# Editing a nanobody against an archaeal lipocalin-like protein

The target is a lipocalin-like domain-containing protein from a Candidatus Bathyarchaeota archaeon.

Target sequence: MSITDFVGTWRLQSVETRKEDGSLHRQGKRKGYLIYSPEGYMGVSFMKEGRTEFASGDIRGGTVDEKIEAFNGYISYSGRFEVKDDKVIHVIEVSLFPNWIGERQERFYSFEDDTLTLSTPLQLVGGMMLSSHLVWEKVRD

Starting nanobody, numbered sequentially along the chain: DVQLVESGGGLVQPGGSLRLSCAASESIFRSSQLAWYRQGPGEQRELVAVIDRGGETGYADSVKGRFTISRDNAKNMVYLLMSNLRPEDTAVYYCNRNSSTPWGQGTQVTVSS

Computed backbone of the complex, before any changes:
Amino acid sequence: MSITDFVGTWRLQSVETRKEDGSLHRQGKRKGYLIYSPEGYMGVSFMKEGRTEFASGDIRGGTVDEKIEAFNGYISYSGRFEVKDDKVIHVIEVSLFPNWIGERQERFYSFEDDTLTLSTPLQLVGGMMLSSHLVWEKVRD
Amino acid sequence: DVQLVESGGGLVQPGGSLRLSCAASESIFRSSQLAWYRQGPGEQRELVAVIDRGGETGYADSVKGRFTISRDNAKNMVYLLMSNLRPEDTAVYYCNRNSSTPWGQGTQVTVSS
Repeated sequence: MSITDFVGTWRLQSVETRKEDGSLHRQGKRKGYLIYSPEGYMGVSFMKEGRTEFASGDIRGGTVDEKIEAFNGYISYSGRFEVKDDKVIHVIEVSLFPNWIGERQERFYSFEDDTLTLSTPLQLVGGMMLSSHLVWEKVRD
Repeated sequence: DVQLVESGGGLVQPGGSLRLSCAASESIFRSSQLAWYRQGPGEQRELVAVIDRGGETGYADSVKGRFTISRDNAKNMVYLLMSNLRPEDTAVYYCNRNSSTPWGQGTQVTVSS
């Protein structure tokens, strides 16, 4: 697979976290987009469904709890990408989670028809060893 | 510019022990998580053990109870103490942060009679 196979807009179809043995840990409803540009840049954003609005309606407002909920329900980062062997590398320059800035994170990929599956290796998340598996469908029109 | 340097591998008999070391730059050492990975012949690289900045650890099921990850903040070192080694533990072992490129050269562990 080459860089040109990745280029395009992809709509999130499913998100699963899995335990080391491959069994499902959690499956949640998320909405999102993944974009790979011809210039070698990428951006991804996805969010949980049913996000609670800030009661004030002020973009600079919100309670502590509202901000925590909003942060916990959203993932976003962007930067460049590279394709090497069976992996795509996300070179993160901009990120909601600050600890990812400057990382060159590997993703396992698999193409099937108009779907792209991206997976992380196992990571320590909330005291558990979990991998994430996101299925993306190519947007056509 | 910044390197992770793995060492301490070698040839050991089944049931033996080894301690692997990872020297990391201060910036890498302060990463949210540092981990050991391994890659056996013809296999994908897999996570073995992870330790976060607060010292919380996680282990792959295949090594739980036999391997211990630890860190020395004064020396910017991460260690993997491997006990009761088995032939299936034979692999090149790598230290990394959040499965990020580039990877080091790794250190070979061979468990053979």

All structures and changes in binding described here are computed predictions, and none has been checked by measurement.

## CDR3 and the target's strands

What happens when the binder takes Asn98Pro and Ser99Asn together? In CDR3, Asn98 hydrogen-bonds to target Glu103 and Gln123, while Ser99 packs against target Pro121 and bonds to Glu106, including backbone to backbone. The pair is disfavored by the calculation, so the starting nanobody remains the current lead. No reliable bound arrangement emerges. Proline cannot make asparagine's side-chain bonds, which may matter in this setting, but the edits cannot be judged separately.

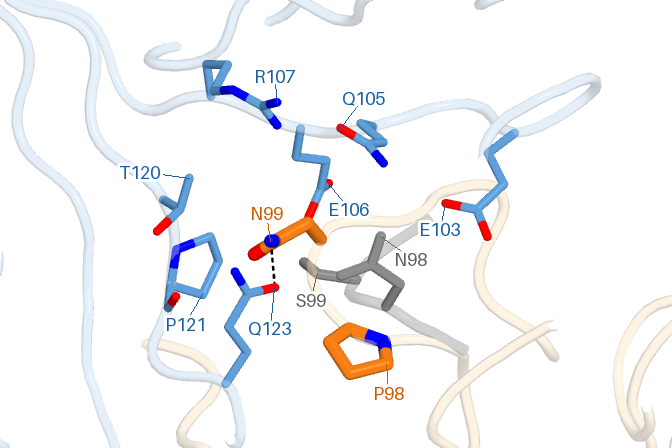
Binder edits Asn98Pro and Ser99Asn near target Glu103, Glu106, Pro121 and Gln123, with old side chains in gray, new ones in orange and target residues in blue. The close-ups each come from a single predicted structure, whose polar contacts are dashed; the discussion ignores those that don't recur across predictions.

How does Thr101Asn fare alone? The binder's Thr101 rests against target Ile89 and Glu106 and hydrogen-bonds to Arg104, partly through the backbones. This design is predicted to bind worse and is dropped. Its placement is uncertain, but threonine's branched, partly nonpolar side chain may suit the way the starting loop lies across these strands.

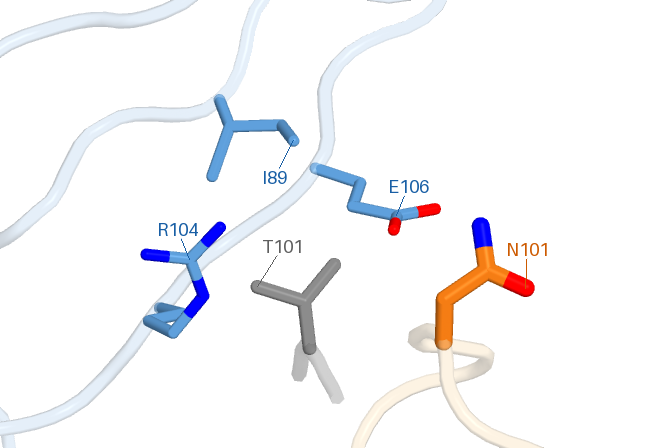
Binder edit Thr101Asn beside target Ile89, Arg104 and Glu106.

## Around CDR1, CDR2 and CDR3

Does Tyr59His in CDR2 make a difference? The binder's Tyr59 only grazes target Glu20 and Met129. The score is essentially unchanged, and the current lead stays. Histidine is just as peripheral. Binder Glu56 gains packing on target Leu124 and a hydrogen bond to the Gly127 backbone, showing that extra contacts need not bring a predicted gain.

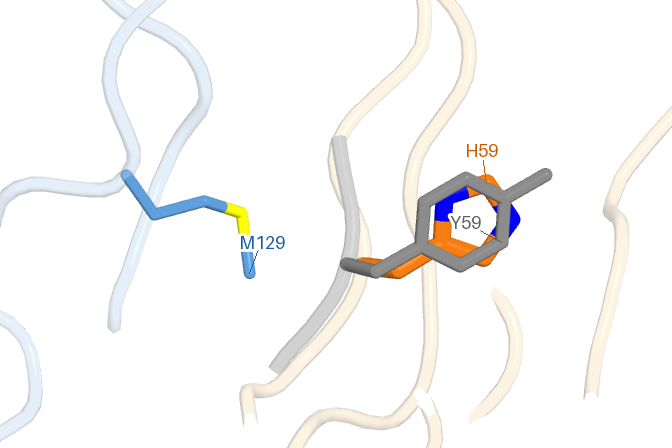
Binder edit Tyr59His near target Met129.

What does Ser99Gly do to CDR3? The binder's serine lies against target Pro121 and hydrogen-bonds to Glu106. Glycine is inferior by the score and is not kept. The model cannot place this binder with confidence. Removing the side chain probably costs packing and polar contact, while making the loop more flexible and harder to hold in position.

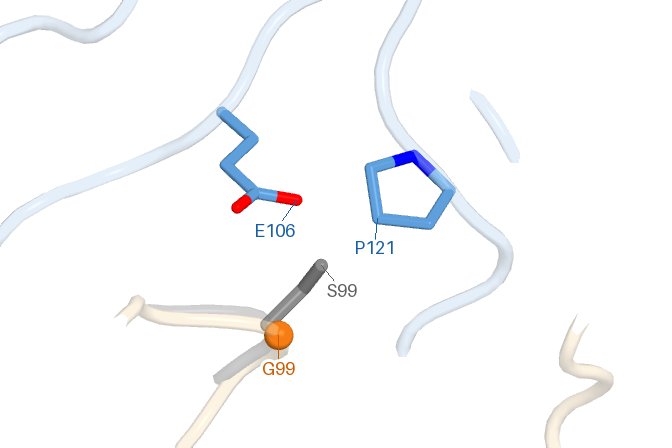
Binder edit Ser99Gly near target Glu106 and Pro121.

How do Ile28Phe, Asn98Gln, Ser99Asp and Thr101Ser work as a set? Binder Ile28, in CDR1, has no lasting contact, whereas the CDR3 residues bond to target Glu103 and Gln123 (Asn98), Glu106 (Ser99) and Arg104 (Thr101). The calculation strongly disfavors this design, and it is discarded. No dependable complex is available to inspect. Aspartate near the acidic Glu106 is a plausible problem, though any of the edits could contribute.

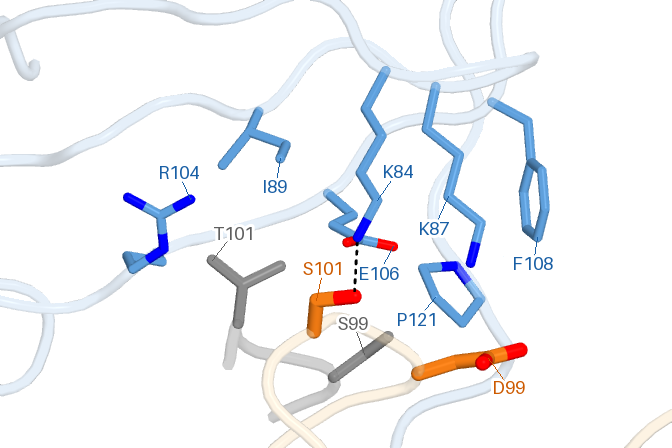
Binder edits Ser99Asp and Thr101Ser near target Lys87, Ile89, Arg104, Glu106 and Pro121.

What follows from Ser32Gly in CDR1? The binder's Ser32 brushes the target's Asn99, which sits in a helix. The design is predicted to bind about as well as the current lead, which is retained. Glycine makes no persistent contact, so the serine was probably contributing little.

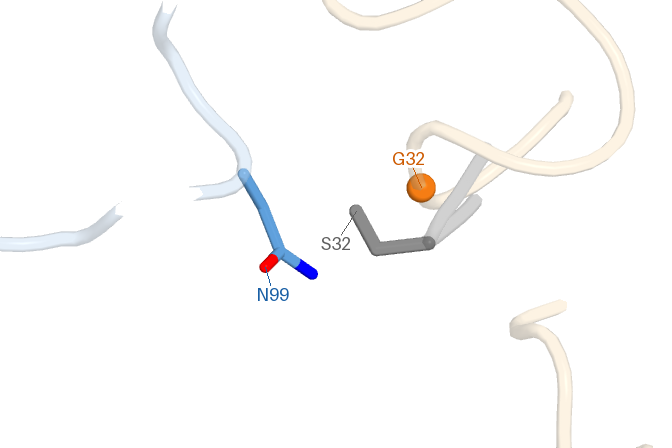
Binder edit Ser32Gly near target Asn99.

How does the binder respond to Tyr59Val? The edit replaces the CDR2 ring that skims target Glu20 and Met129. The calculation has no real preference, so tyrosine stays. Valine skims the same residues, while binder Ser32 gains packing on target Asn99 and binder Val50 loses it on Met129. With tyrosine, histidine and valine all comparable, position 59 appears to bear little of the interface.

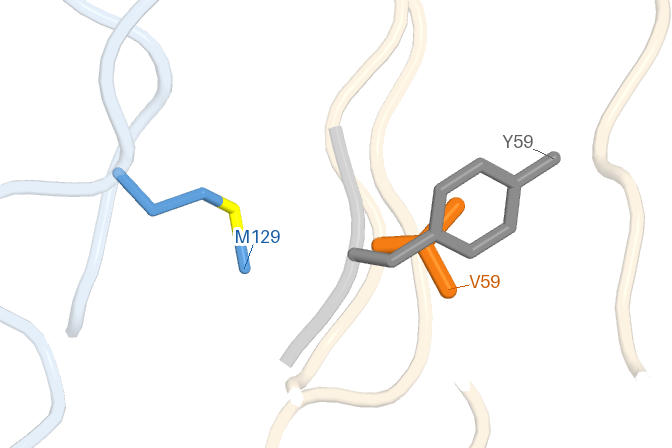
Binder edit Tyr59Val near target Met129.

What about pairing Asn98Ser with Ser99Asn? The original binder residues link CDR3 to target Glu103, Gln123, Glu106 and Pro121. The pair is inferior by the score and is set aside. Its docking is unresolved. A shorter side chain at 98 and a longer one at 99 may upset the starting loop's hydrogen bonds, although neither edit is isolated.

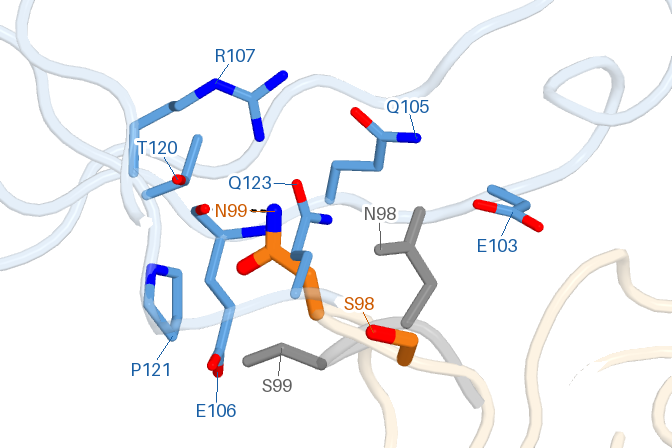
Binder edits Asn98Ser and Ser99Asn near target Glu103, Glu106, Pro121 and Gln123.

Where do Arg53Ser, Glu56Val, Ser99Asp and Thr101Gly take the design? In the binder's CDR2, Arg53 has no regular partner and Glu56 lightly touches target Leu124 and Gly127. In CDR3, Ser99 and Thr101 hold target Glu106 and Arg104. Predicted binding is much worse, and the current lead stands. No trustworthy bound structure results. The CDR3 edits are the likelier cause, since they put an acid near Glu106 and remove threonine's packing on target Ile89.

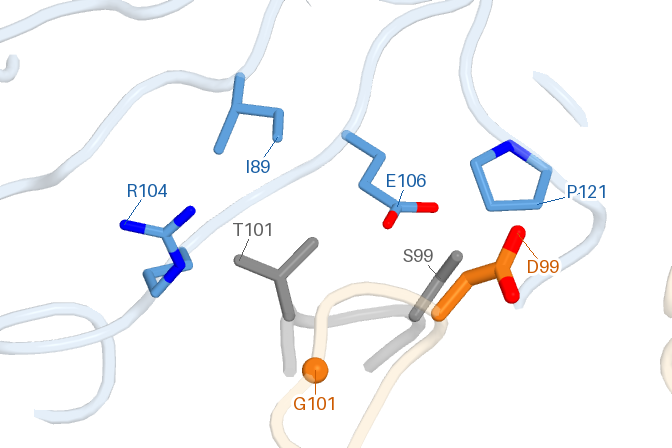
Binder edits Ser99Asp and Thr101Gly near target Ile89, Arg104, Glu106 and Pro121.

What is the effect of Glu56Asn with Ser100Glu? Binder Glu56 sits at the fringe of target Leu124 and Gly127, and binder Ser100 at the fringe of target Glu103, Arg104 and Gln105. The design is level by the score, and neither edit is adopted.

Asn56 stays marginal, but the new Glu100 forms a salt bridge with target Arg104 and packs against it and Glu106. Binder Ser32 also gains bonds to target Glu103. However, binder Asn98 loses its bond to Gln123, and Ser99 its bonds to Glu106. The gains and losses plausibly cancel.

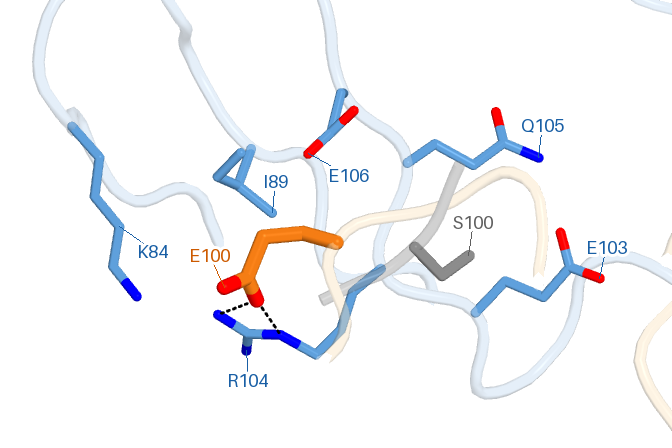
Binder edit Ser100Glu near target Glu103, Arg104, Gln105 and Glu106.

How do Ile28Phe and Arg53Ser fare alongside Ser99Asp and Thr101Gly? Binder Ile28 and Arg53 make no sustained contact, while Ser99 and Thr101 engage target Pro121, Glu106, Arg104 and Ile89. This combination is far inferior by the score and is dropped. The binder's position is again uncertain. Every design containing Ser99Asp has fallen sharply, which fits repulsion from Glu106, but each also changes Thr101 and other residues.

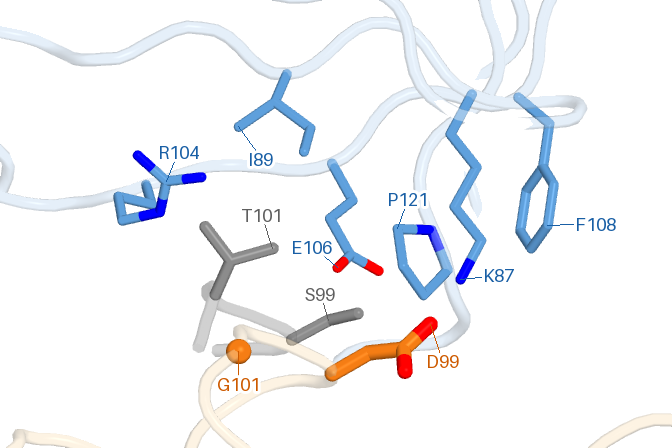
Binder edits Ser99Asp and Thr101Gly among target Lys87, Ile89, Arg104, Glu106 and Phe108.

What comes of Gly58Pro with Ser99Leu? The binder's Gly58, in CDR2, makes faint contact with target Leu124 and Met129, and its Ser99 meets Glu106 and Pro121. The pair is heavily disfavored by the calculation and is not carried forward. Without a credible complex, the cause stays open. Proline could strain CDR2, or leucine could be too bulky and nonpolar beside Glu106.

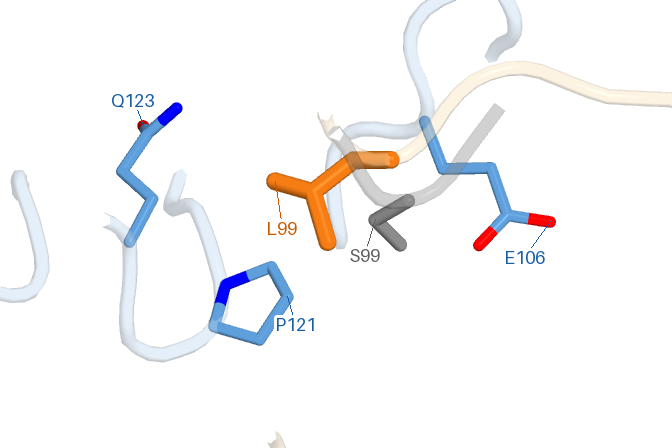
Binder edit Ser99Leu near target Glu106, Pro121 and Gln123.

## The Leu124 patch and its polar neighbors

What do Ser32Asn, Val50Ile, Arg53Lys and Thr101Asn do together? Binder Ser32 grazes target Asn99, Val50 in CDR2 packs on target Leu124 and Met129, and Arg53 has no stable partner. Thr101 contacts target Ile89, Arg104 and Glu106. The design is predicted to bind better and becomes the current lead, with all its edits.

Asn32 now packs against and hydrogen-bonds to target Asn99, and its backbone bonds to Glu103. Ile50 keeps valine's contacts and also reaches Gln123, while Lys53 remains uninvolved. CDR3 changes partners: the Asn101 backbone bonds to target Glu106, Ser100 packs there, and Ser99 gives up its Glu106 bonds for a backbone bond to target Lys87. Binder Arg97 comes near the like-charged target Arg104, and binder Asp61 stops packing on target Glu20.

The longer side chains at 32 and 50 probably fill their sites better, but no single edit can be credited. Thr101Asn was disfavored alone, so it is either offset here or suits the altered loop.

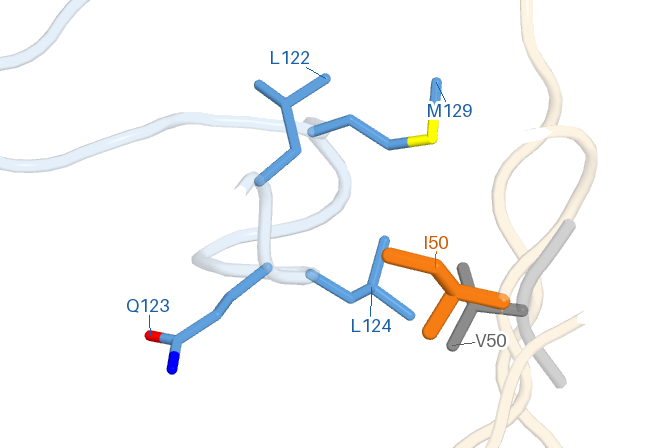
Binder edit Val50Ile against target Leu122, Gln123, Leu124 and Met129.

How does the current lead take Thr57Ile and Ser100Lys? Binder Thr57, in CDR2, scarcely reaches target Leu124, while Ser100 packs on target Glu106. The design is predicted to bind much worse, and both edits are discarded. No convincing placement is found. Lysine might be repelled by target Arg104, with which glutamate at this position paired earlier, but the isoleucine could also be responsible.

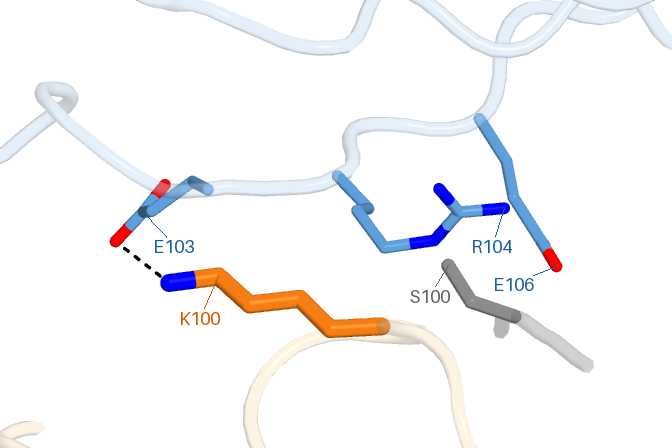
Binder edit Ser100Lys near target Glu103, Arg104 and Glu106.

What results from Asp52Leu with Ser99Asn? Binder Asp52, in CDR2, has only glancing contact with target Leu124. Ser99 packs on target Pro121 and bonds to Lys87 through its own backbone. This pair is favored by the calculation and forms the current lead from here.

Leu52 packs on Leu124, and the binder's Asn99 keeps serine's contacts. Binder Gln33 loses its packing and backbone partner at Leu124, and Asn98 loses its bond to target Gln123. Replacing a charge with a hydrocarbon beside a leucine is the likeliest benefit, though it is not tested alone. Asparagine at 99, present in earlier disfavored designs, may fit now that this position no longer bonds to Glu106.

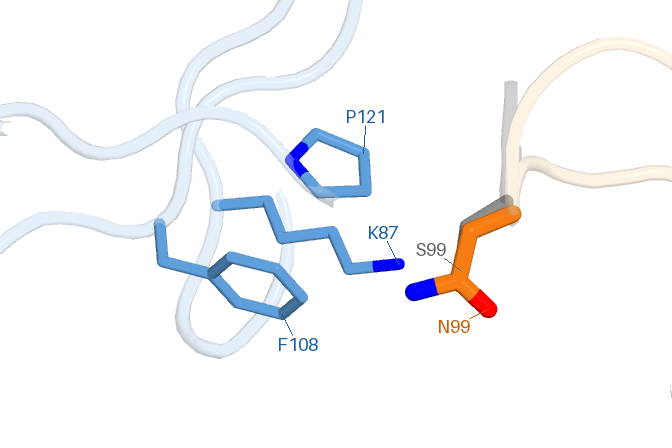
Binder edit Ser99Asn near target Lys87, Phe108 and Pro121.

## CDR1 and CDR3 near Glu103, Arg104 and Gln123

Does Asn32Asp change the picture? The binder's Asn32 packs against and bonds to target Asn99, with a backbone bond to Glu103. Predicted binding is about the same, so asparagine is kept. Aspartate preserves these contacts while bringing a negative charge close to Glu103. The shared size and ability to accept hydrogen bonds seem to matter more here than charge.

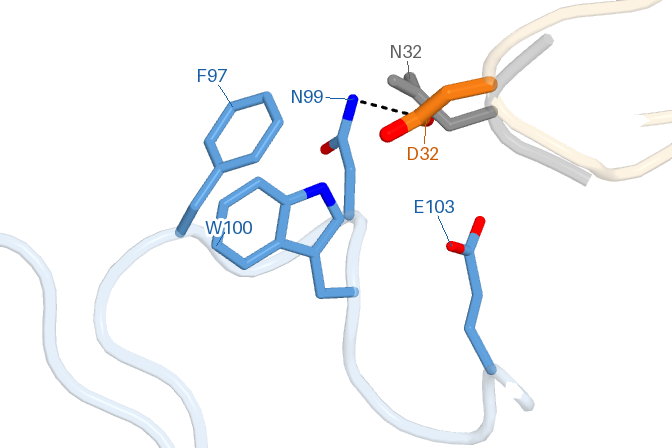
Binder edit Asn32Asp near target Phe97, Asn99, Trp100 and Glu103.

What does Arg97Trp do at the base of CDR3? The binder's Arg97 lies close to the like-charged target Arg104 but hardly touches it. The calculation rates the designs about equally, and the current lead is unchanged. Tryptophan makes similarly slight contact. Removing the charge brings no evident gain, suggesting that any repulsion is weak.

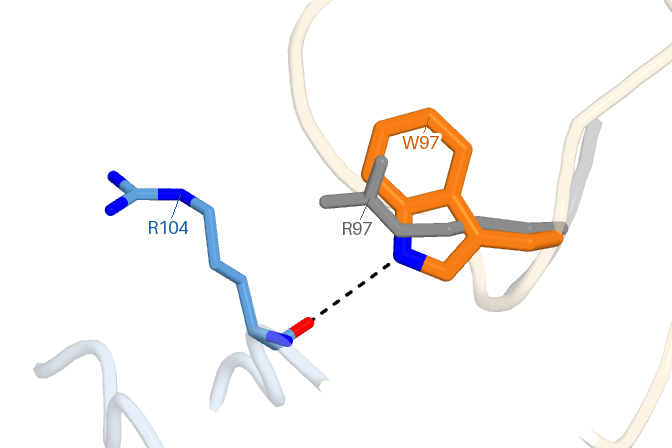
Binder edit Arg97Trp near target Arg104.

How does Asn98Pro fare in this background? The binder's Asn98 now only brushes target Pro121, Leu122 and Gln123. The design is superior by the score and takes over as the current lead.

Pro98 packs on Gln123. Binder Gln33 also packs there and recovers its hydrogen bond to the target's Leu124 backbone. The same proline, with Ser99Asn, was disfavored in the starting nanobody, where Asn98 had hydrogen bonds to lose. With those gone, the ring probably adds packing and steadies the loop at little cost.

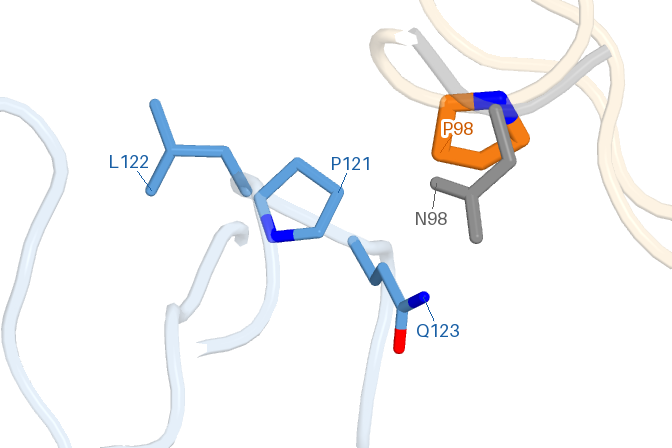
Binder edit Asn98Pro near target Pro121, Leu122 and Gln123.

## What the target wants from a binder

The best design overall carries Ser32Asn, Val50Ile, Asp52Leu, Arg53Lys, Asn98Pro, Ser99Asn and Thr101Asn. It is predicted to bind far better than the starting nanobody, with a confidently modelled interface.

Its sequence: DVQLVESGGGLVQPGGSLRLSCAASESIFRSNQLAWYRQGPGEQRELVAIILKGGETGYADSVKGRFTISRDNAKNMVYLLMSNLRPEDTAVYYCNRPNSNPWGQGTQVTVSS

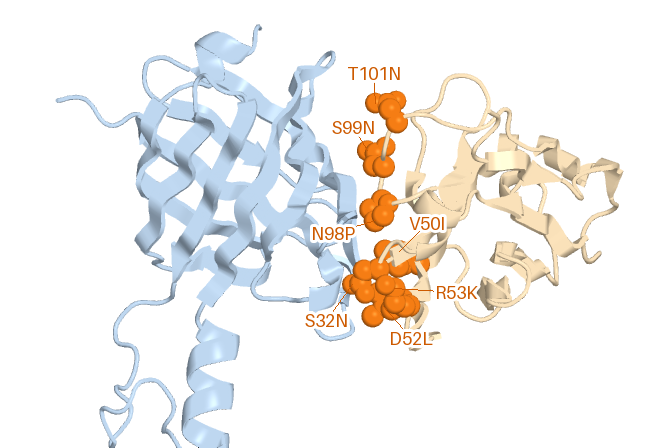
The whole final complex, with the target in pale blue, the binder in pale orange and side chains that differ from the start as orange spheres.

The predictions favor nonpolar cover for the patch formed by target Leu122, Gln123, Leu124 and Met129. Binder Leu47 in the framework, Ile50 and Leu52 in CDR2, and Pro98 in CDR3 supply it. Glu56 adds packing on Leu124, and Gln33 offers a hydrogen bond to that residue's backbone.

Around the patch, they favor compact polar residues. Asparagine or aspartate at binder position 32 meets target Asn99 and Glu103. The binder's Asn99 packs on target Pro121, and the backbone at 99 and 101 bonds to target Lys87 and Glu106. Binder positions 59 and 97 tolerate the substitutions tried but gain nothing from them.

The predictions argue against glycine at binder position 99 in the starting loop. Aspartate or leucine at 99, glycine or serine at 101, and lysine at 100 also call for caution, though they appear only in strongly disfavored combinations. Above all, they favor judging CDR3 edits in context: Pro98, Asn99 and Asn101 all occur in disfavored designs on the starting nanobody, yet all belong to the best one.